# Mutating an antibody Fv against an Rv0428c-like SH3 domain protein

The target is the histone acetyltransferase Rv0428c-like SH3 domain-containing protein from Actinomycetes.

Target sequence: MGNAGWATWPVGSRVVVRYRIPGGVTDALGVVLRVDASGVEIATKRGPVAVPGELITHAKLVPPAPVRRPRHPDPTEPGGPA

Starting Fv, numbered sequentially along each chain: VH: QVQLQESGPGLVKPSETLSLTCTVSGFSISKYMWHWVRQAPGKGLEWLGVIYGYGPTLYNTPFTSRLTISVDTSKNQFSLKLSSVTAADTAVYYCARSEFGALDHWGQGTLVTVSS VL: EIVLTQSPDFQSVTPKEKVTITCRASQSVYKTLHWYQQKPDQSPKLLIKHASTLESGIPSRFSGSGSGTDFTLTINSLEAEDAATYYCQQYLGNLLTFGQGTKLEIK

The predicted pose of the binder on its target:
Amino acid sequence: MGNAGWATWPVGSRVVVRYRIPGGVTDALGVVLRVDASGVEIATKRGPVAVPGELITHAKLVPPAPVRRPRHPDPTEPGGPA
Amino acid sequence: QVQLQESGPGLVKPSETLSLTCTVSGFSISKYMWHWVRQAPGKGLEWLGVIYGYGPTLYNTPFTSRLTISVDTSKNQFSLKLSSVTAADTAVYYCARSEFGALDHWGQGTLVTVSS
Amino acid sequence: EIVLTQSPDFQSVTPKEKVTITCRASQSVYKTLHWYQQKPDQSPKLLIKHASTLESGIPSRFSGSGSGTDFTLTINSLEAEDAATYYCQQYLGNLLTFGQGTKLEIK
């Protein structure tokens, strides 16, 4: 995996990175903490993740996280969220 | 120049809480991933957990119920609390910084003895 | 959990010799494998990152190779100051583990 577009992501970008792990692949979804040609570090809701650039199979900027509200988390429900 | 220095009591009684602080100089603590690693006398290295700056933590499985790692950005410090300690928690405790999974800077380590 | 098993546990070595230490992972870690040196009463020091990249300031007699499950740290022409314990480490899958260590002593 060479120097892809992810290597130039600004810190603070919301991203999804698919990368190799033992036995398969997984996704890291969150905010870029640090990035360069060697890889990317991402703050995910389950913890910080260090992703070596060589292991990245797919990388993409994503829309801002939805604003969380106390009621009706059903994604089809338009209610209460501001 | 990045420097890390562990501090805290060297003697802790069984069942009490071990509490350590790592003071960081040369870099803002909010920009990196910060780890606690320990080493029992004569034994190998054991990873305890990690925190990013002011955000999420991840703890090694045996410690999830007893370990809290926290950060104080105003003092450029991060801390370890390990509750309900026993003699098995006697070790040298290191703080460390990582970049992309490699622990490139380490504190000098501080011995904590758990004893009555 | 990914278990890292080093070999040998202990080796008595002569200066100027080539020394190899191996690290085997229980599952593939690709190239996400790092090597540390720990001298007596000192903290660990990073030597090699990402299997083969020499950390700044580390003598060129140290090298690393491997990928997947089998990794080697090599010291070409051992110096007396290289007497230490060596650890491999991985941080893939959100759990960081170390090998059990390999102690090198000078004959």

All structures and binding changes here are computed predictions, unconfirmed by measurement.

## Trial 1: VH Phe100Arg / VL Tyr30Arg

VH Phe100 lies across target Arg34 to Asp36 and Ser38 to Glu41, with a backbone hydrogen bond to Glu41. VL Tyr30 contacts target Arg20, Ile21 and Leu55 and hydrogen-bonds to the Ile21 backbone. With both arginines, the predicted interaction is weaker than that of the parent sequence, the best design so far. The variant cannot be placed reliably; losing either aromatic surface could be responsible.

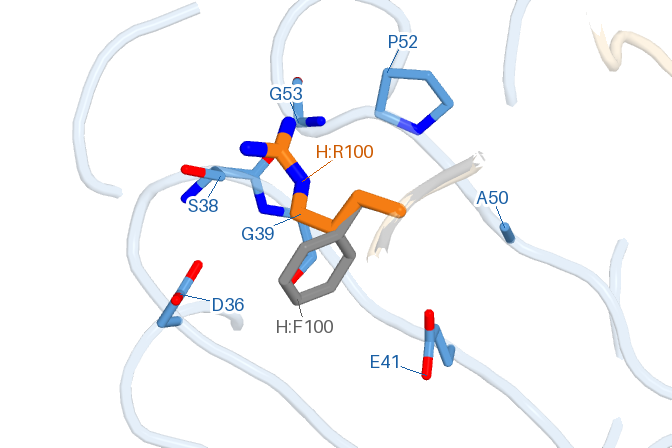
VH Phe100Arg overlaid on the parent pose near target Asp36, Ser38 and Glu41, with the old side chain gray, the new one orange and target residues blue. Here and below, any dashes link polar atoms that lie close in one sampled model; a bond that most other predictions lack is treated as absent in the text.

## Trial 2: VH Tyr32Trp / VH Met33Arg / VL Tyr91Met

VH Tyr32 rests against target Arg34 and hydrogen-bonds to it, VH Met33 contacts target Glu41 and Pro48, and VL Tyr91 grazes that proline. Carrying these mutations, the binder is predicted to bind less well. Its pose is uncertain, so nothing shows the new arginine pairing with target Glu41, despite their complementary charges.

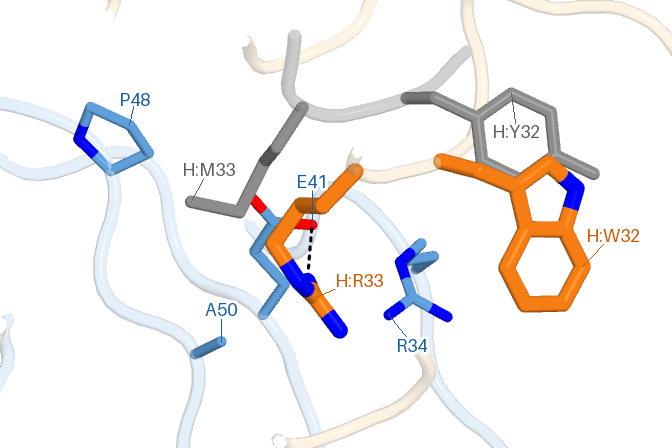
VH Tyr32Trp / Met33Arg with target Arg34, Glu41 and Pro48.

## Trial 3: VH Lys31Trp / Tyr32Trp

Both original residues hydrogen-bond to target Arg34, VH Lys31 through its backbone. Weaker binding is computed for the double mutant. There is no dependable structure, but adjacent indoles may be too bulky beside that arginine.

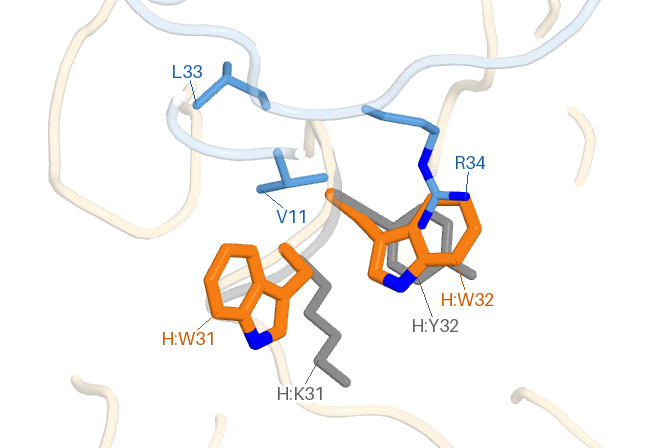
VH Lys31Trp / Tyr32Trp overlaid on the parent pose beside target Leu33 and Arg34.

## Trial 4: VH Tyr52Ile

VH Tyr52, in CDR-H2, leans on target Leu33. The predicted effect of isoleucine is a reduction in binding. The new contacts are unresolved; in this background, the shorter side chain may not replace the ring's hydrophobic surface.

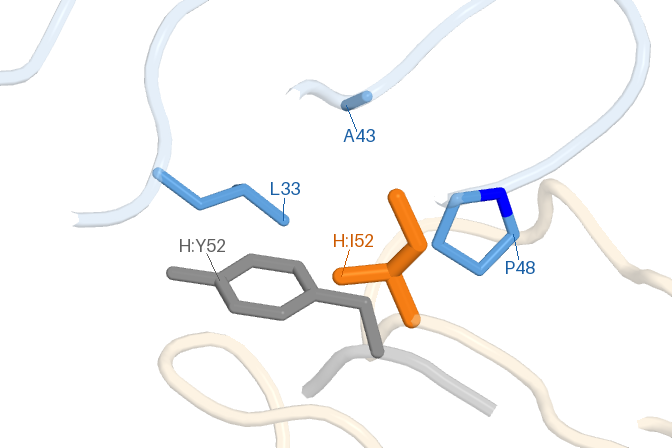
VH Tyr52Ile with target Leu33, Ala43 and Pro48.

## Trial 5: VH Pro56Asn / Leu58Tyr

VH Pro56 sits against target Ala43, Gly47 and Pro48, while VH Leu58 just reaches target Arg46. This variant is expected to bind more tightly and becomes the parent sequence. VH Asn56 keeps the proline's contacts and adds a hydrogen bond to the backbone of target Thr44, which a proline side chain cannot make. VH Tyr58 only brushes target Arg46 and Pro48. The new bond is the likelier explanation, although the mutations are not tested separately.

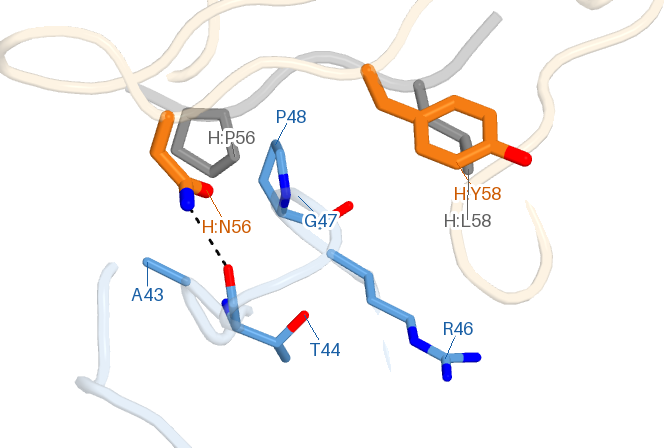
VH Pro56Asn / Leu58Tyr with target Ala43, Thr44, Arg46, Gly47 and Pro48.

## Trial 6: VH Tyr52Arg / VL Tyr30Arg / VL Leu92Phe

In the new parent, VH Tyr52 contacts target Leu33, and VL Tyr30 meets target Leu55, which VL Leu92 also skims. With these mutations, the modelled interaction is much weaker. No trustworthy pose emerges, but putting charged groups against the target's leucines is a plausible cost.

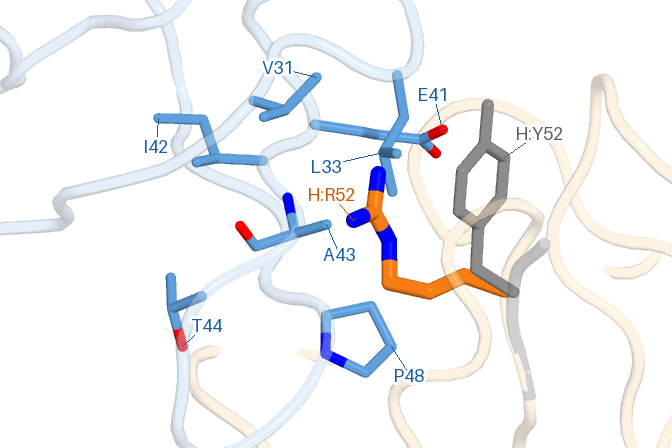
VH Tyr52Arg overlaid on the parent pose near target Leu33, Glu41, Ala43 and Pro48.

## Trial 7: VH Glu99Met / VL Tyr91Pro

VH Glu99, in CDR-H3, forms a salt bridge with target Arg34, and VL Tyr91 lightly touches target Pro48 and Ala50. The mutant is severely impaired in predicted binding, and its placement is uncertain. Methionine offers the arginine no comparable polar partner, and proline may distort CDR-L3; either could contribute.

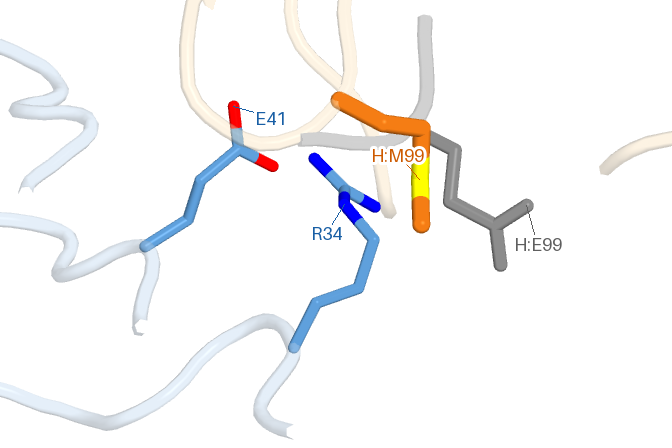
VH Glu99Met with target Arg34 and Glu41.

## Trial 8: VH Asn56Pro / VH Glu99Gln / VL Asn94Gly

VH Asn56 bonds to the target Thr44 backbone, VH Glu99 pairs with target Arg34, and VL Asn94 skirts target Arg46, Pro48 and Val49. Far weaker binding is computed, without a reliable structure. Proline cannot keep the asparagine's hydrogen bond, glutamine removes a charge and glycine may loosen its loop, but their effects cannot be separated.

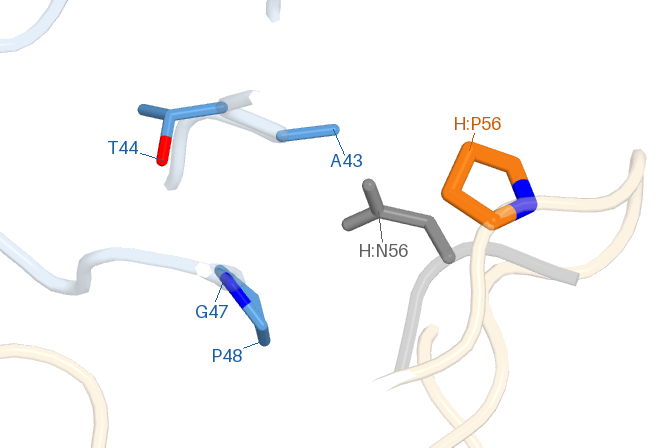
VH Asn56Pro with target Ala43, Thr44, Gly47 and Pro48.

## Trial 9: VH Tyr58Asn / VL Thr32Ile

VH Tyr58 is at the fringe of target Arg46 and Pro48, whereas VL Thr32 sits directly on target Pro52. The predicted effect is a large reduction in binding. The geometry is undetermined, though isoleucine may crowd the target proline.

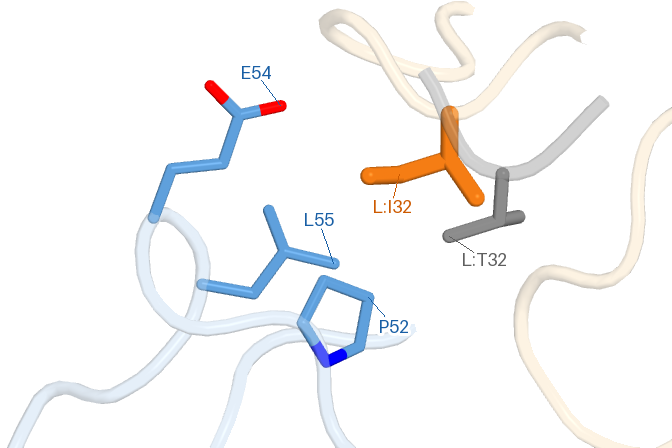
VL Thr32Ile with target Pro52, Glu54 and Leu55.

## Trial 10: VH Tyr32Lys / VH Phe100Tyr / VL Tyr30Arg

VH Tyr32 contacts target Arg34, VH Phe100 covers the target strands around Val35 and Val40, and VL Tyr30 meets target Leu55. The variant is expected to bind much less tightly than the parent. No clear pose identifies the cause, although lysine beside target Arg34 could be repelled.

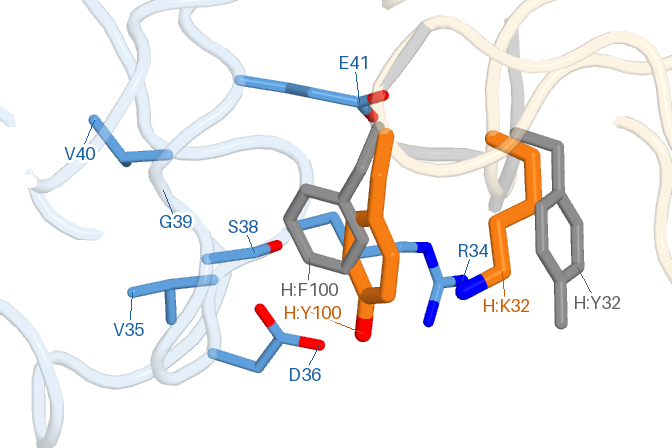
VH Tyr32Lys / Phe100Tyr overlaid on the parent pose near target Arg34, Val35, Asp36 and Glu41.

## Trial 11: VH Met33His

VH Met33 lies against target Glu41 and Pro48. With histidine here, the binder forms a weaker predicted interaction. Its contacts cannot be assigned, but a flexible, nonpolar side chain probably fits this spot better than a polar one, consistent with the arginine in trial 2.

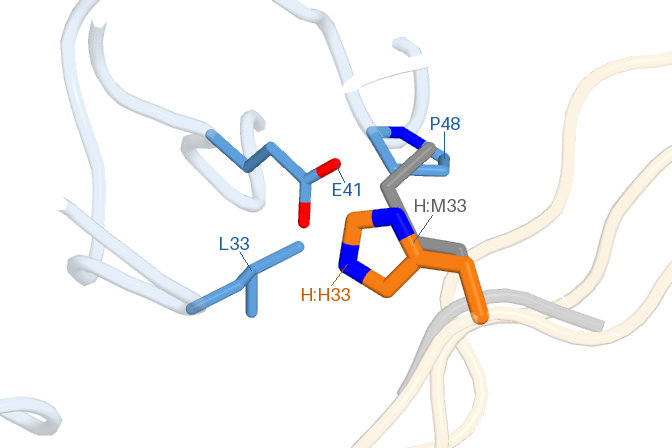
VH Met33His overlaid on the parent pose near target Leu33, Glu41 and Pro48.

## Trial 12: VH Tyr58Asn / VH Phe100Leu / VL Gly93Asn

VH Phe100 spreads over the target strands, while VH Tyr58 grazes target Arg46 and Pro48, and VL Gly93 just reaches target Tyr19, Val49 and Ala50. The triple mutant is greatly impaired in computed binding and has no well-defined pose. Losing the broad phenyl ring is a natural suspect, though VH Tyr58Asn also accompanies the drop in trial 9.

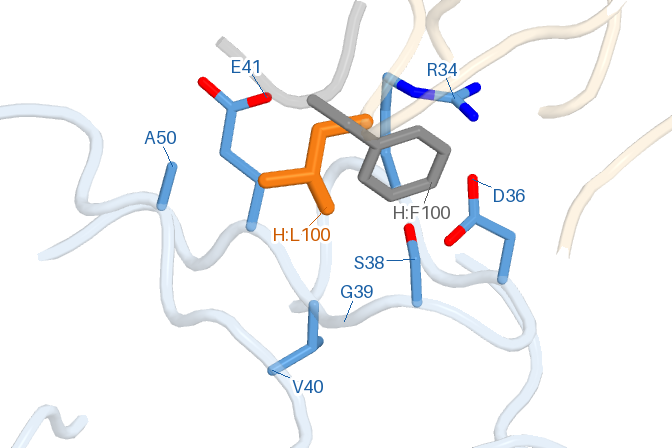
VH Phe100Leu with target Arg34, Asp36, Gly39, Val40 and Glu41.

## Trial 13: VH Thr57Asn

VH Thr57 makes only marginal contact with target Arg46, Gly47 and Pro48. Tighter binding is computed for asparagine, which is carried forward. It brushes the same residues, so the contacts do not explain the gain.

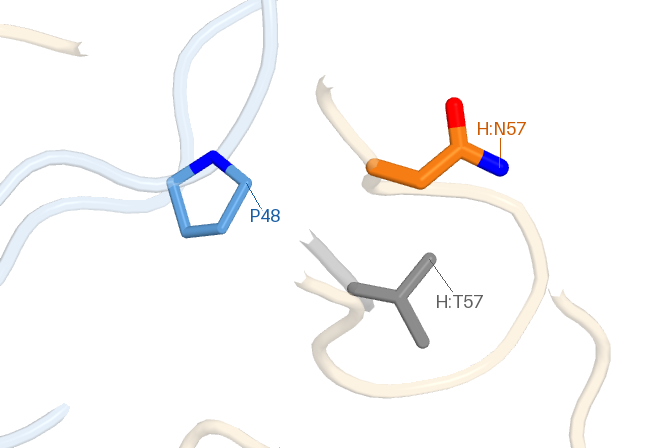
VH Thr57Asn beside target Pro48.

## Trial 14: VH Asn56Ile

VH Asn56 now contacts target Ala43 and Gly47 and still bonds to the Thr44 backbone. The predicted effect of isoleucine is a large loss of binding. It retains only the target Gly47 contact, and elsewhere the VH Lys31 backbone bond to target Arg34 disappears. This single mutation suggests that the asparagine's amide matters, since a hydrocarbon side chain cannot satisfy a polar backbone group.

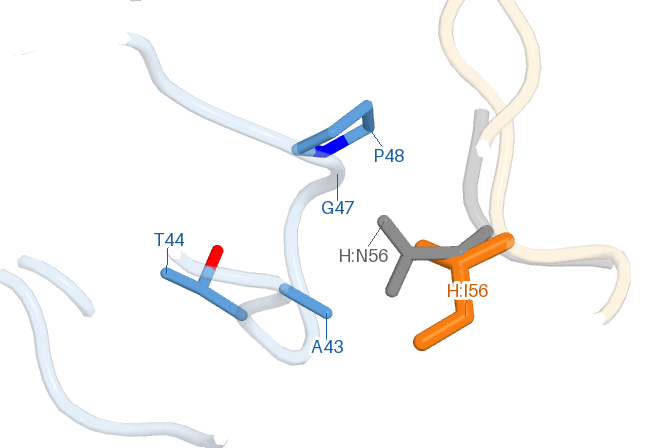
VH Asn56Ile with target Ala43, Thr44, Gly47 and Pro48.

## Trial 15: VH Asn56Gln / VH Phe100Trp / VL Thr32Phe

VH Asn56 bonds to target Thr44, VH Phe100 lies on the strands bearing target Arg34 and Glu41, and VL Thr32 meets target Pro52. The variant is expected to bind far less tightly and cannot be positioned with confidence. Every replacement is larger, so crowding is a reasonable guess.

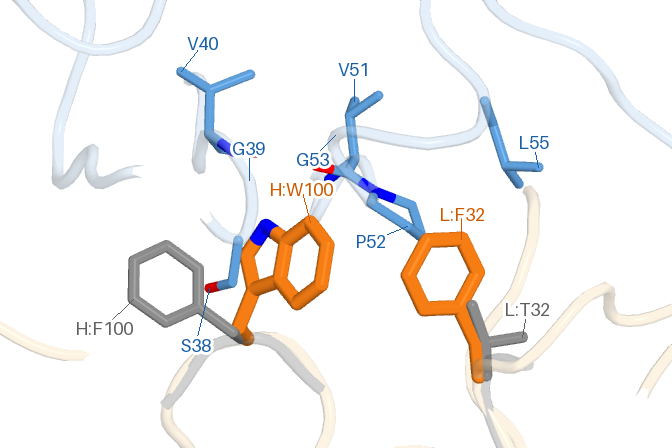
VH Phe100Trp / VL Thr32Phe overlaid on the parent pose near target Gly39, Val40, Pro52 and Leu55.

## Trial 16: VH Tyr52Ile / VH Glu99Gln / VL Tyr30Gly

VH Tyr52 contacts target Leu33 and Pro48, VH Glu99 makes the salt bridge to target Arg34, and VL Tyr30 rests on target Arg20 and Leu55. With these mutations, the predicted interaction is stronger, and all three enter the parent sequence.

VH Ile52 fits against target Leu33, Ala43 and Pro48, a nonpolar patch suited to an aliphatic side chain. VH Gln99 replaces the salt bridge with a hydrogen bond, and VL Gly30 only skims target Glu54 and Leu55. Elsewhere, VL Tyr91 gains contact with target Ala50 and VL Leu92 with target Tyr19, while VH Lys31 loses its bond to target Arg34 and VH Asn56 its contact with target Ala43.

VH Tyr52Ile is unfavorable alone in trial 4, and VH Glu99Gln belongs to the unfavorable set in trial 8. Their value therefore seems to depend on context; perhaps removing the VL ring lets the interface settle differently.

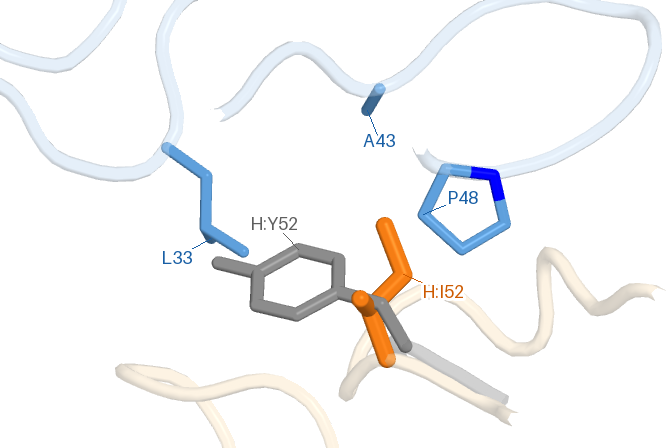
VH Tyr52Ile among target Leu33, Ala43 and Pro48.

## Trial 17: VH Tyr58Ser / VL Asn94Glu

Both positions are peripheral: VH Tyr58 brushes target Arg46 and Pro48, and VL Asn94 brushes target Pro48 and Val49. The binder is improved in predicted binding, and both mutations are kept. VH Ser58 grazes target Pro48, VL Glu94 just reaches target Arg46, and VL Tyr91 loses its contact with target Ala50. Attraction between the glutamate and arginine may help, but no salt bridge is modelled and neither mutation is isolated.

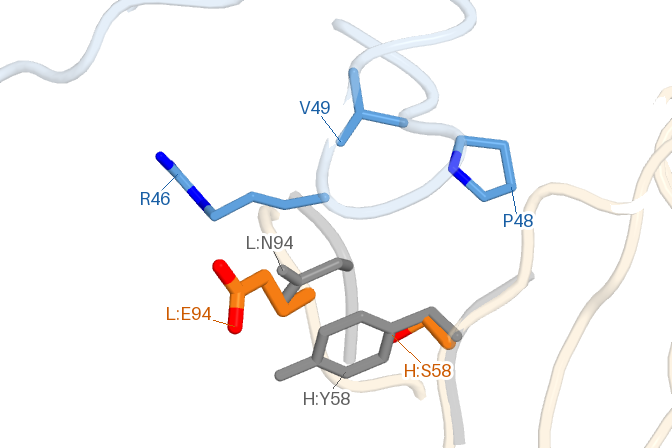
VH Tyr58Ser / VL Asn94Glu with target Arg46, Pro48 and Val49.

## Trial 18: VH Tyr32Gln / Phe100Tyr

VH Tyr32 rests on target Arg34, and VH Phe100 covers target Arg34 to Asp36 and Gly39 to Glu41. Much weaker binding is computed for this pair. Yet VH Gln32 hydrogen-bonds to target Arg34, and VH Tyr100 adds bonds to the backbone of target Val35 and Asp36 while keeping the one to Glu41. Against that, it loses target Val40, VH Met33 loses target Val49, and VH Gln99 no longer bonds to target Arg34. The new bonds may not repay these losses and the cost of desolvating polar groups.

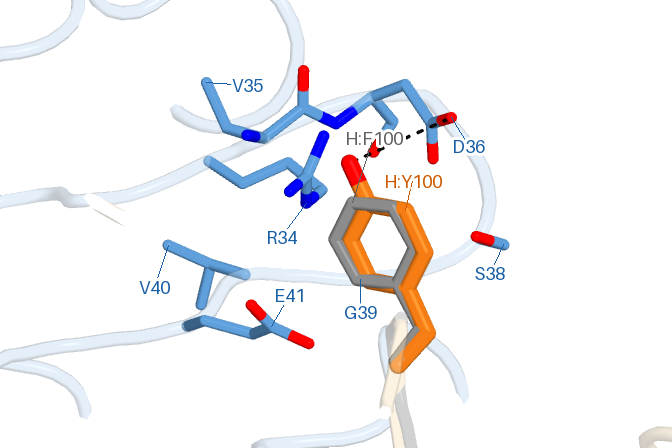
VH Phe100Tyr with target Arg34, Val35, Asp36, Val40 and Glu41.

## The resulting design and what the target favors

The best design comes from trial 17 and carries VH Tyr52Ile / Pro56Asn / Thr57Asn / Leu58Ser / Glu99Gln and VL Tyr30Gly / Asn94Glu. It is predicted to bind far better than the starting Fv, with a confidently modelled interface.

Final sequence: VH: QVQLQESGPGLVKPSETLSLTCTVSGFSISKYMWHWVRQAPGKGLEWLGVIIGYGNNSYNTPFTSRLTISVDTSKNQFSLKLSSVTAADTAVYYCARSQFGALDHWGQGTLVTVSS VL: EIVLTQSPDFQSVTPKEKVTITCRASQSVGKTLHWYQQKPDQSPKLLIKHASTLESGIPSRFSGSGSGTDFTLTINSLEAEDAATYYCQQYLGELLTFGQGTKLEIK

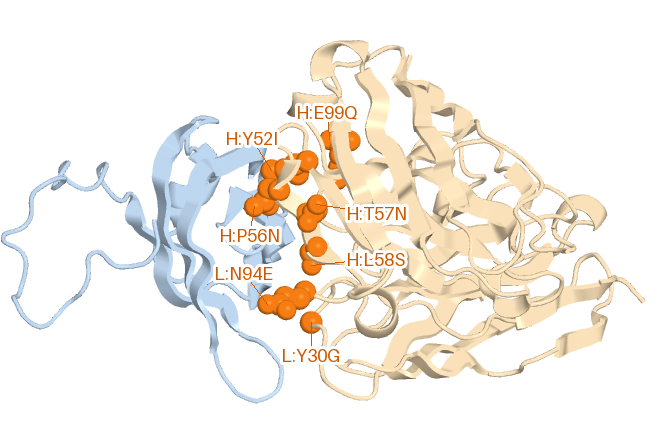
The whole final complex, with the target pale blue, the binder pale orange and side chains that differ from the start as orange spheres.

The predictions favor phenylalanine at VH 100, lying across the target strands with a backbone bond to Glu41. Every replacement fares worse, though always alongside other mutations. They also favor flexible, nonpolar methionine at VH 33 and asparagine at VH 56 for the target Thr44 backbone, both supported by single mutations. Asparagine at VH 57 helps for no evident structural reason.

The target's Leu33, Ala43 and Pro48 patch suits a hydrophobic residue at VH 52, with the preferred size depending on context. Target Arg34 is best served by tyrosine at VH 32 and a polar partner at VH 99, which need not be charged. On the light chain, the favored design keeps small VL Thr32 on target Pro52 and VL Leu92 against target Tyr19, Pro52 and Leu55.

The predictions argue against arginine or lysine at VH 32, 33, 52 and 100 or VL 30, and against extra bulk at close contacts, although that evidence comes from combined mutations. They also discourage trading established packing for additional hydrogen bonds.